Nanobody design against RsfS

The target is the ribosomal silencing factor RsfS from Veillonellaceae.

Target sequence: MNEMKEVYRIAVQAAYAKKGYDIAVLDMRSTSLMADNFVIVSARNAKQAQAIADNIDEFLKKDGYLVRHKEGYAGGSWILLDAGETVVHIFTEAEREYYGLENVWADVERIPFDGEQYE

Starting nanobody, numbered sequentially along the chain: QVQLVETGGGLVQPGGSLKLSCAASGSISSFIMMGWYRQAPGKQRELVATMFDDVPLGSEDSVKGRFTISRDNAKNTVYLQMNSLKPEDTAVYYCNAVDREDLDVKYWGQGTQVTVSS

A model of the two together, with the target as the first chain:
């Protein structure tokens, strides 16, 4: 394997840098979606969610990757960033709870990453 | 004007099966997320199962392994297959969808009654 900067690792790093929390990476490769993974990030409020989204966009850009599509940025309760092989979901705490991420989404297999190196 | 209409509810004995349908008045490809919720008498509405685009994400713990969400794009319909039904599953079941173009826009059906009783 070439030394590879997996898009989700860049997104995770950028999210932690803006104090995103409860970050998970979901393995979507066994699905019909084109994305390889989802990165799930919690934010305390809409402004933080927007700041996290901006930082992810900036970090990806610096590493030569493109966010092709954004949804929900203005509202900030659920922001979706489509970076091709990675789709990032930034939820406020209430919105994360609304969609049952701790419970219902738990059936999706997770890709482990070393969260301690970002603290 | 998006409308969601649930059908397939009814009376069923414990251990039985039902398949709920949620028909959309437009194309379900216009939704980024669809799901099933239920509300039992005297309880808060709770998420049962959800689907991101055409990918089932899972179901809540009390129904895991028993309920399966699916969709048929040609029929603009999302389904909830309910197996091994228990009296505790008795509730009004609601279909929910989130607009693809505006994630703050959510749609709800009027619900269908499921009663599990001998």
């Amino acid at each position: 394997m070439n030394e590879m900067k997996e898009v989700y690792r860049i997104a995770v790093q950028a999210a932690y840098a803006k104090k995103g929390y409860d970050i998970a990476v979901l393995d979507m490769r066994s699905t019909s979606l084109m994305a390889d993974n989802f990165v799930i990030v919690s934010a305390r409020n809409a402004k933080q969610a927007q700041a996290i989204a901006d930082n992810i966009d900036e970090f990806l850009k610096k590493d030569g990757y493109l966010v092709r599509h954004k949804e929900g940025y203005a509202g900030g309760s659920w922001i979706l960033l489509d970076a091709g092989e990675t789709v990032v979901h930034i939820f406020t705490e209430a919105e994360r709870e609304y969609y049952g991420l701790e419970n219902v989404w738990a059936d999706v297999e997770r890709i482990p990453f070393d969260g301690e190196q970002y603290e | 004007q998006v409308q969601l209409v649930e059908t397939g509810g009814g009376l069923v004995q414990p251990g039985g099966s039902l398949k709920l349908s949620c028909a959309a008045s437009g194309s379900i490809s216009s939704f980024i997320m669809m799901g099933w919720y239920r509300q039992a008498p005297g309880k808060q509405r709770e998420l049962v199962a959800t689907m991101f685009d055409d990918v089932p994400l899972g179901s809540e713990d009390s129904v895991k392994g028993r309920f399966t969400i699916s969709r048929d794009n040609a029929k603009n319909t999302v389904y909830l297959q309910m197996n091994s039904l228990k009296p505790e599953d008795t509730a009004v079941y609601y279909c929910n969808a989130v607009d693809r173009e505006d994630l703050d826009v959510k749609y709800w059906g009027q619900g269908t009654q499921v009663t599990v009783s001998s």

All structures and effects on binding described here are computed by a model rather than measured.

The first mutant changes Ser59 to Arg in CDR2 and Asp102 to Thr in CDR3, and it scores above the starting design. Ser59 only grazes the target, whereas the arginine forms a salt bridge with the target's Asp107. Residue 102 stays at the margin of the target's Glu71, so removing its negative charge may ease some repulsion. Either edit could be responsible, and both go into the new parent.

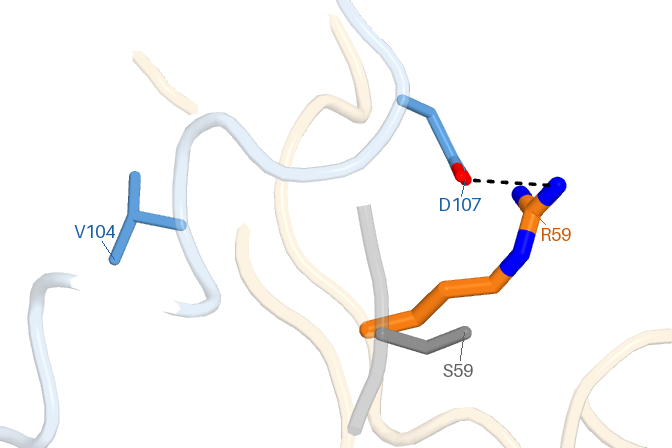
Ser59 to Arg beside the target's Val104 and Asp107, with the old side chain gray, the new one orange and target residues blue. Throughout, dashed lines are the polar contacts of just the one model drawn; the text counts only contacts that most of the models share.

Changing Gly58 to Ile in CDR2 is expected to hurt badly. The glycine makes a backbone-to-backbone hydrogen bond with the target's Val104, and with isoleucine there the model cannot place the nanobody reliably. A branched side chain may not fit this parent's loop conformation. The parent keeps its glycine.

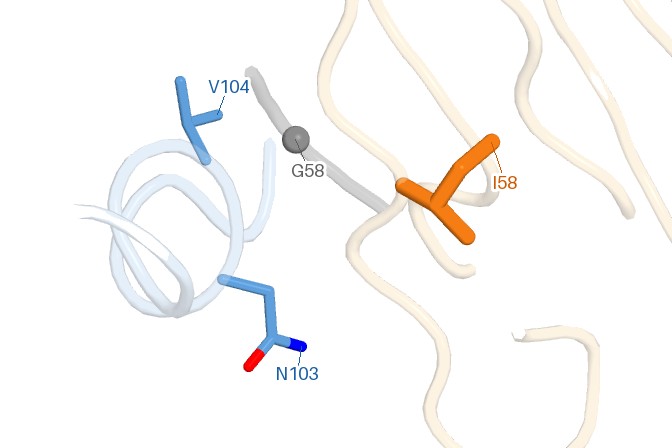
Gly58 to Ile, laid onto the parent's pose, near the target's Asn103 and Val104.

With Leu103 to Phe in CDR3, the mutant scores below the parent. The leucine rests against the target's Glu71 and Trp78, and the ring keeps both contacts and also reaches Leu80. Elsewhere, the binder's Arg45 loses its hydrogen bond to the backbone of the target's Tyr98, and some packing on Asn103 and Val104 of the target goes too. The larger group may shift the nanobody at a net cost, and the edit is dropped.

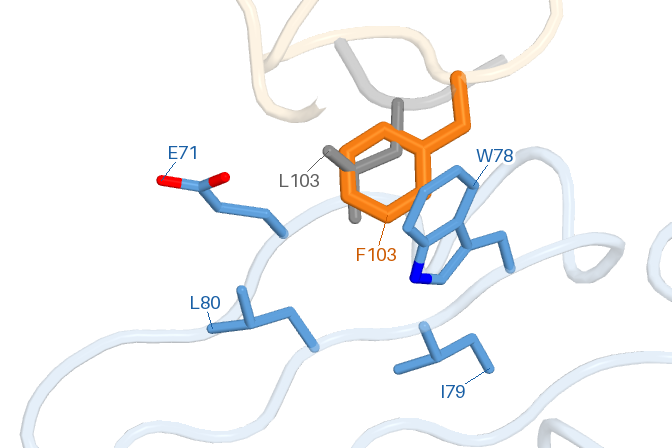
Leu103 to Phe among the target's Glu71, Trp78 and Leu80.

Asp99 to Glu, also in CDR3, is expected to help. Neither acid makes a steady contact with the target, so the effect looks indirect. The binder's nearby Glu101 gains backbone hydrogen bonds to the target's Glu71 and Gly72, although its charge also comes close to that of Glu71. The longer side chain may let the loop settle against this part of the target. This mutant becomes the parent.

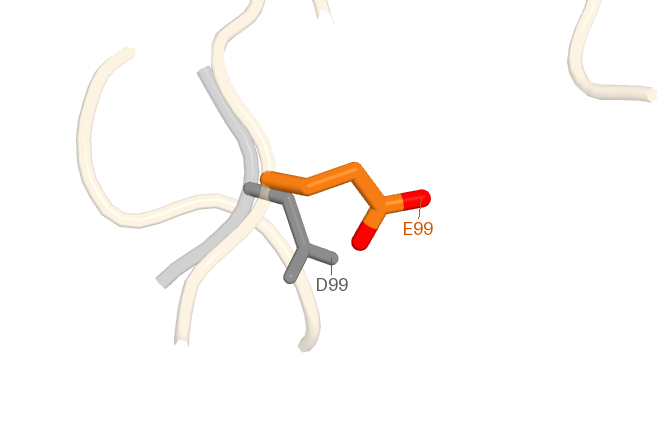
Asp99 to Glu, with no target residue close enough to be drawn.

Combining Gly58 to Asn in CDR2 with Leu103 to Lys in CDR3 gives a mutant that scores far below the parent. Asn58 makes no lasting contact, where glycine lightly touches the target. The lysine forms a salt bridge with the target's Glu71 and still lies on Trp78, but lacks the leucine's contact with Gly72. The binder's Tyr37 also loses its hold on the target's Tyr99. The new charge pair evidently does not make up for the losses, and neither edit is kept.

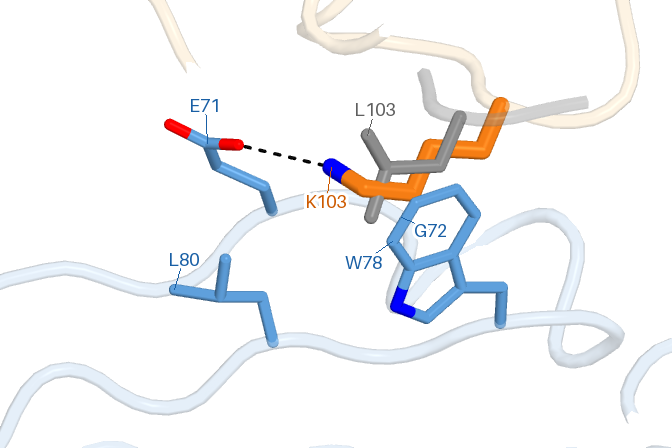
Leu103 to Lys with the target's Glu71, Gly72, Trp78 and Leu80.

Two CDR3 edits, Asn96 to Gln and Leu103 to Glu, are together expected to hurt severely. No dependable pose emerges. In the parent, Asn96 only brushes the target's Tyr99, while Leu103 sits against its Glu71, Gly72 and Trp78. Putting an acid beside another acid and an aromatic ring is a plausible cause, though the glutamine may contribute. The parent is unchanged.

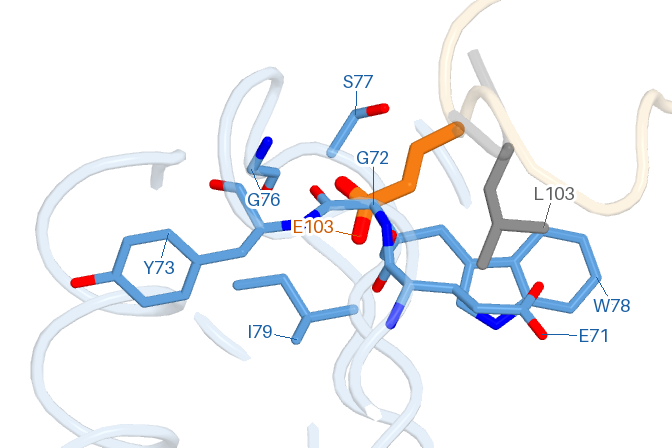
Leu103 to Glu, laid onto the parent's pose, near the target's Glu71, Gly72 and Trp78.

The next mutant pairs Gly58 to Ile with Arg59 to Ser in CDR2, and it scores far above the parent. In this parent Arg59 only skims the target's Asn103, whereas serine packs against that residue and hydrogen bonds to its backbone. Ile58 makes just glancing contact with the target's Val104 and Asp107. Farther away, the binder's Ile32 gains packing on the target's Trp78 and Leu80, and the binder's Met33 on the target's Tyr99.

The same isoleucine scores poorly in the earlier mutant with Arg59, so it may need a small neighbor, although Glu99 has also entered the binder since then. Both edits are carried forward.

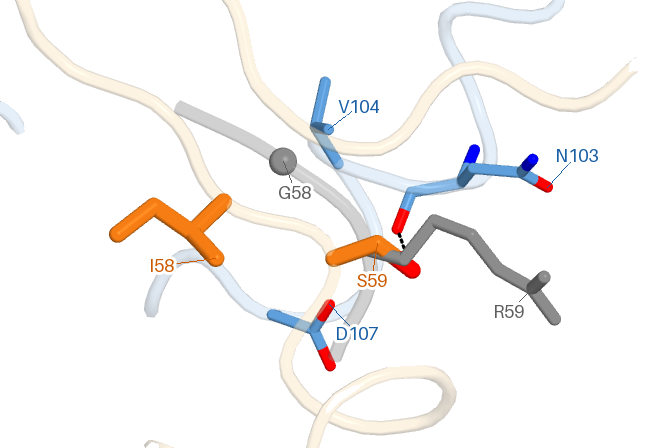
Arg59 to Ser and Gly58 to Ile beside the target's Asn103, Val104 and Asp107.

Ile32 to Phe in CDR1, made along with Phe52 to Thr in CDR2, is expected to hurt greatly. The model finds no convincing placement for this mutant. The parent's Phe52 fills a largely hydrophobic site formed by the target's Phe38, Trp78, His89, Phe91, Leu101 and Trp105, and threonine is probably too small and polar to replace it. A ring at 32 could also crowd the target's Trp78 and Leu80, where the isoleucine packs. Both edits are discarded.

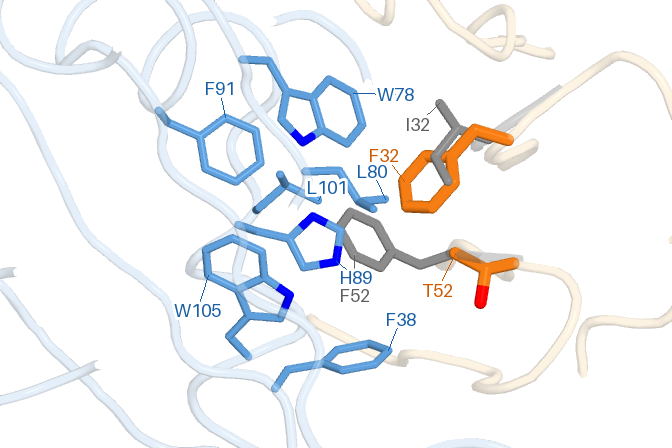
Phe52 to Thr and Ile32 to Phe, laid onto the parent's pose, with target residues including Phe38, Trp78, Leu80 and Trp105.

On its own, Ile58 to Tyr in CDR2 scores well below the parent. The tyrosine, like the isoleucine, hardly meets the target, and the main differences lie elsewhere. The binder's Lys64 gains a salt bridge with the target's Asp107, but Tyr37, Leu47 and Phe52 of the binder lose contacts with the target's Tyr99, Leu101 and Phe91, respectively. The bulky ring may disturb how the nanobody seats, so Ile58 stays.

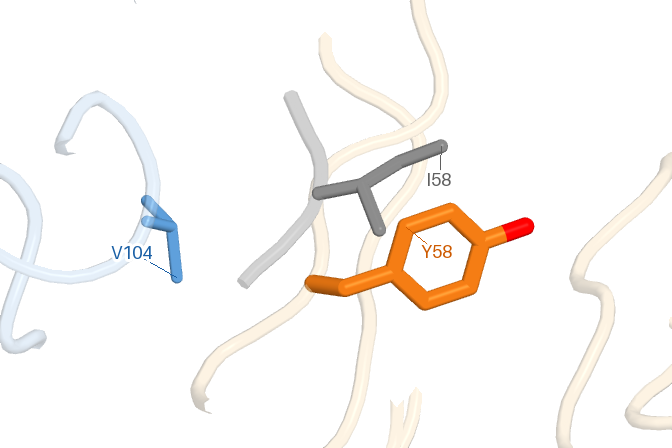
Ile58 to Tyr next to the target's Val104.

Ser59 to Ala in CDR2 leaves the mutant about level with the parent. Alanine still packs against the target's Asn103 but cannot make the serine's hydrogen bond to its backbone. That bond therefore seems dispensable, and small size may be what counts beside Ile58. The parent retains serine.

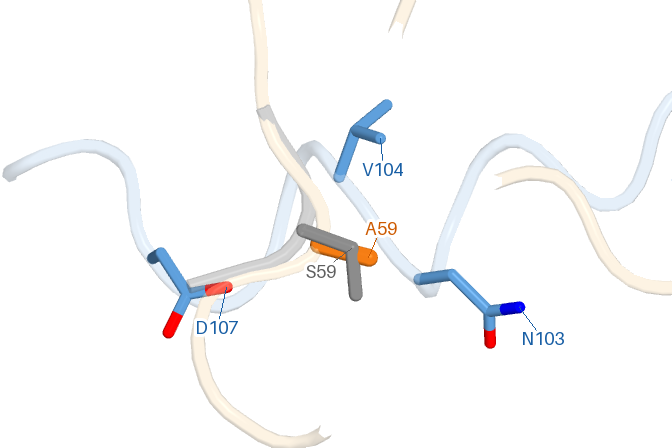
Ser59 to Ala near the target's Asn103, Val104 and Asp107.

Reverting Ile58 to Gly in CDR2 and Thr102 to Asp in CDR3 is expected to hurt considerably. Both positions remain at the fringe of the interface, with Asp102 bringing a negative charge near the target's Glu71. The binder's Ile32 leaves the target's Trp78, and its Tyr37 loses the hydrogen bond to the target's Tyr99 backbone. A looser CDR2, charge repulsion or both could explain this. Ser59 is present here, so it is not enough by itself to account for the parent's standing. The reversions are not adopted.

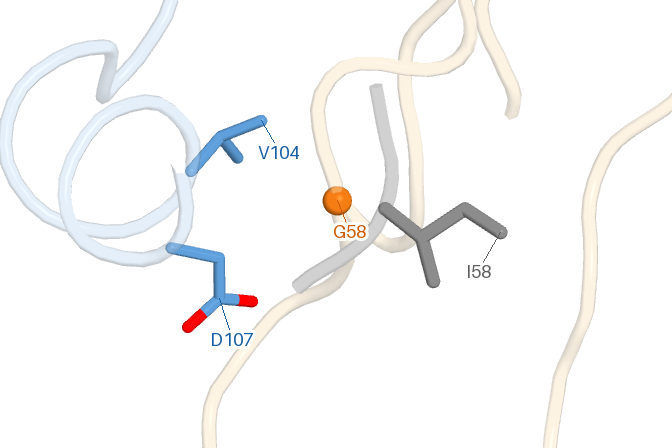
Ile58 to Gly beside the target's Val104 and Asp107.

A mutant carrying Ile58 to Trp in CDR2 and Leu103 to Ile in CDR3 scores far below the parent. Its position on the target is uncertain, so the new contacts cannot be read. Tryptophan may cause the same trouble as tyrosine at 58. Isoleucine branches closer to the backbone than leucine and may fit less well against the target's Glu71, Gly72 and Trp78. Neither edit goes forward.

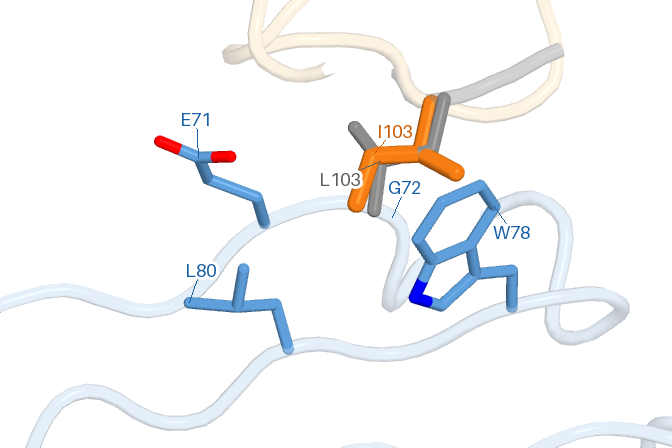
Leu103 to Ile with the target's Glu71, Gly72, Trp78 and Leu80.

In CDR3, Arg100 to Tyr with Leu103 to Ala is expected to hurt heavily. Again the model settles on no trustworthy pose. The parent's Arg100 packs against the target's Glu71 and forms a salt bridge with it, which tyrosine cannot do. Alanine removes most of the side chain that covers the target's Trp78. The two losses cannot be separated, and the parent stands.

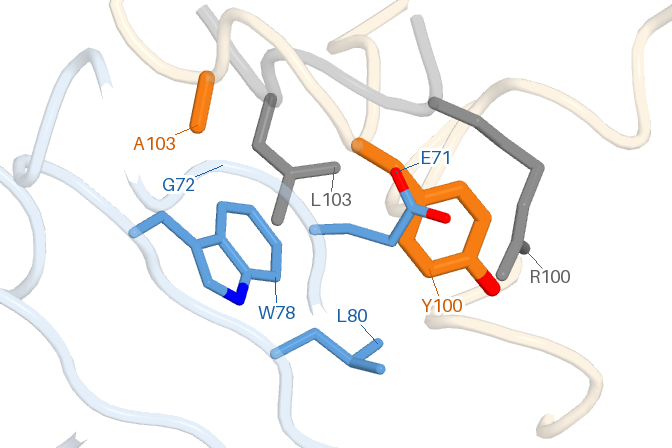
Leu103 to Ala and Arg100 to Tyr, laid onto the parent's pose, near the target's Glu71, Gly72 and Trp78.

Val55 to Leu and Ile58 to His, both in CDR2, give a mutant that scores below the parent. The valine nestles among the target's Met28, Thr31, Ser32 and Phe38. Leucine keeps the first two and reaches Val108, but gives up Ser32 and Phe38. His58 remains peripheral, while the binder's Ser59 stops packing on the target's Asn103. Either larger side chain might displace the loop, and both are left out.

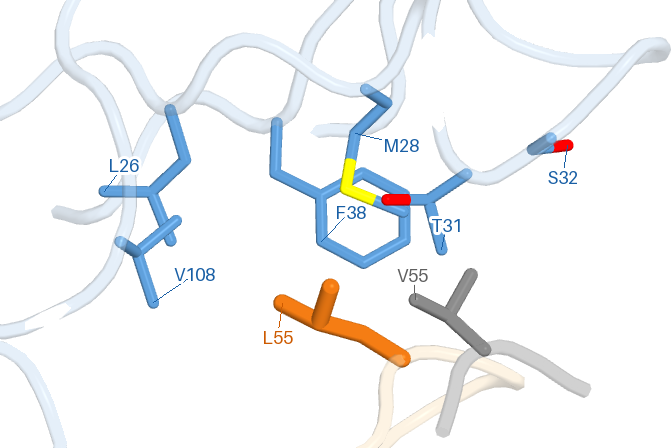
Val55 to Leu among the target's Met28, Thr31, Ser32, Phe38 and Val108.

Changing Asp54 to Asn and Pro56 to Asn in CDR2 is expected to make little difference. The original residues just graze the target's Met34 and Thr31, respectively, and neither asparagine holds a contact. The binder's Asp53 gains a hydrogen bond to the target's His89, while its Val55 loses contact with the target's Ser32. These edge positions appear tolerant, and the parent stays as it is.

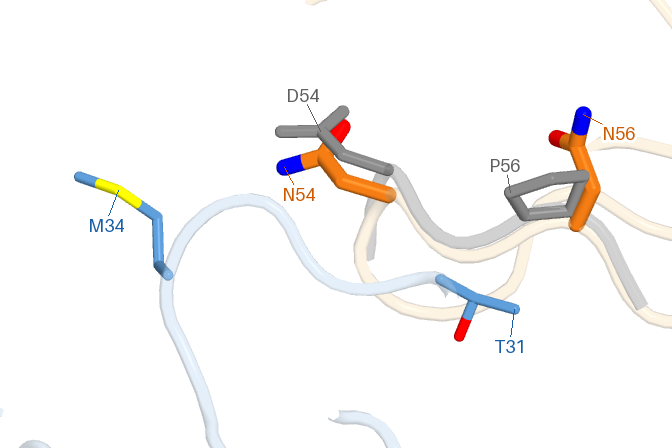
Asp54 to Asn and Pro56 to Asn near the target's Thr31 and Met34.

With Ile58 to Thr in CDR2 and Lys106 to Arg in CDR3, the mutant scores on a par with the parent. Threonine branches like isoleucine and likewise only brushes the target's Val104. Arginine preserves the lysine's salt bridge to the target's Glu95 and its packing on Tyr98 and Tyr99, and adds a hydrogen bond to Tyr99. With no clear gain, the edits are not retained.

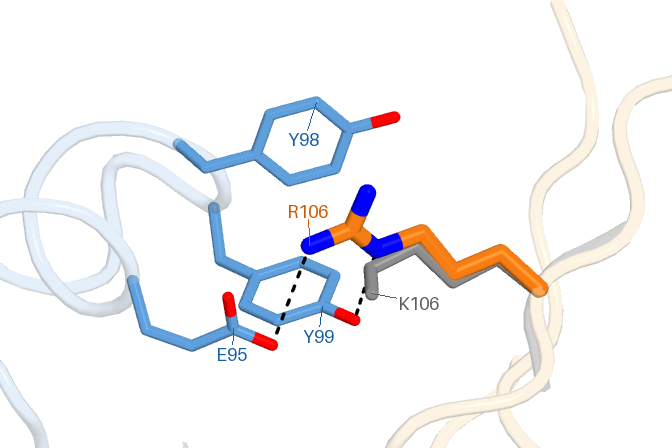
Lys106 to Arg with the target's Glu95, Tyr98 and Tyr99.

The best design overall is the parent established by Gly58 to Ile with Arg59 to Ser. It differs from the start by Gly58 to Ile, Asp99 to Glu and Asp102 to Thr, and it scores far above the starting nanobody, with a confidently predicted interface.

Final sequence: QVQLVETGGGLVQPGGSLKLSCAASGSISSFIMMGWYRQAPGKQRELVATMFDDVPLISEDSVKGRFTISRDNAKNTVYLQMNSLKPEDTAVYYCNAVERETLDVKYWGQGTQVTVSS

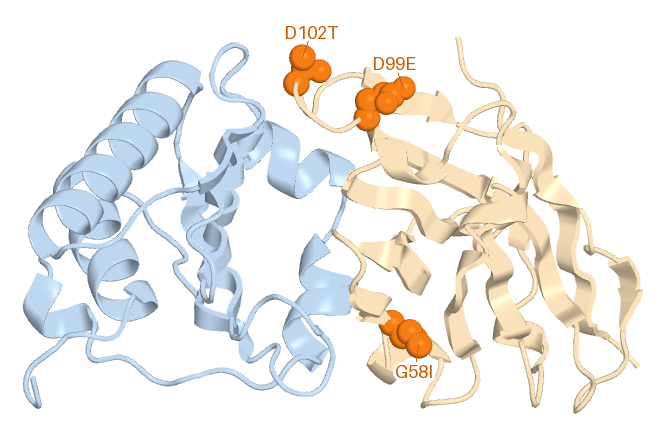
The whole final complex, with the target pale blue, the binder pale orange and side chains that differ from the start as orange spheres.

Against RsfS, the predictions favor a binder that covers the hydrophobic surface around the target's Trp78 and the helical residues beside it. In the modelled complex this is done by an aromatic Phe52, aliphatic Ile32, Met33, Leu47, Val55 and Val98, and framework Tyr37 on the target's Tyr99. Leucine is the preferred residue at binder position 103, since every mutant replacing it scores lower, though only phenylalanine is tested alone. Positive side chains at binder positions 100 and 106 complement the target's Glu71 and Glu95, with lysine or arginine serving at 106.

At the edges, the predictions favor a compact branched residue at binder position 58, isoleucine or perhaps threonine, beside a small serine or alanine at 59. They also favor Glu99 and, less certainly, a neutral Thr102, both of which make little or no contact with the target. They weigh against aromatic rings at 58, Ile58 next to Arg59 and, on the evidence of paired edits, a small residue at 52 or a charge at 103. An added salt bridge or hydrogen bond is not enough to raise predicted binding when the surrounding packing is disturbed.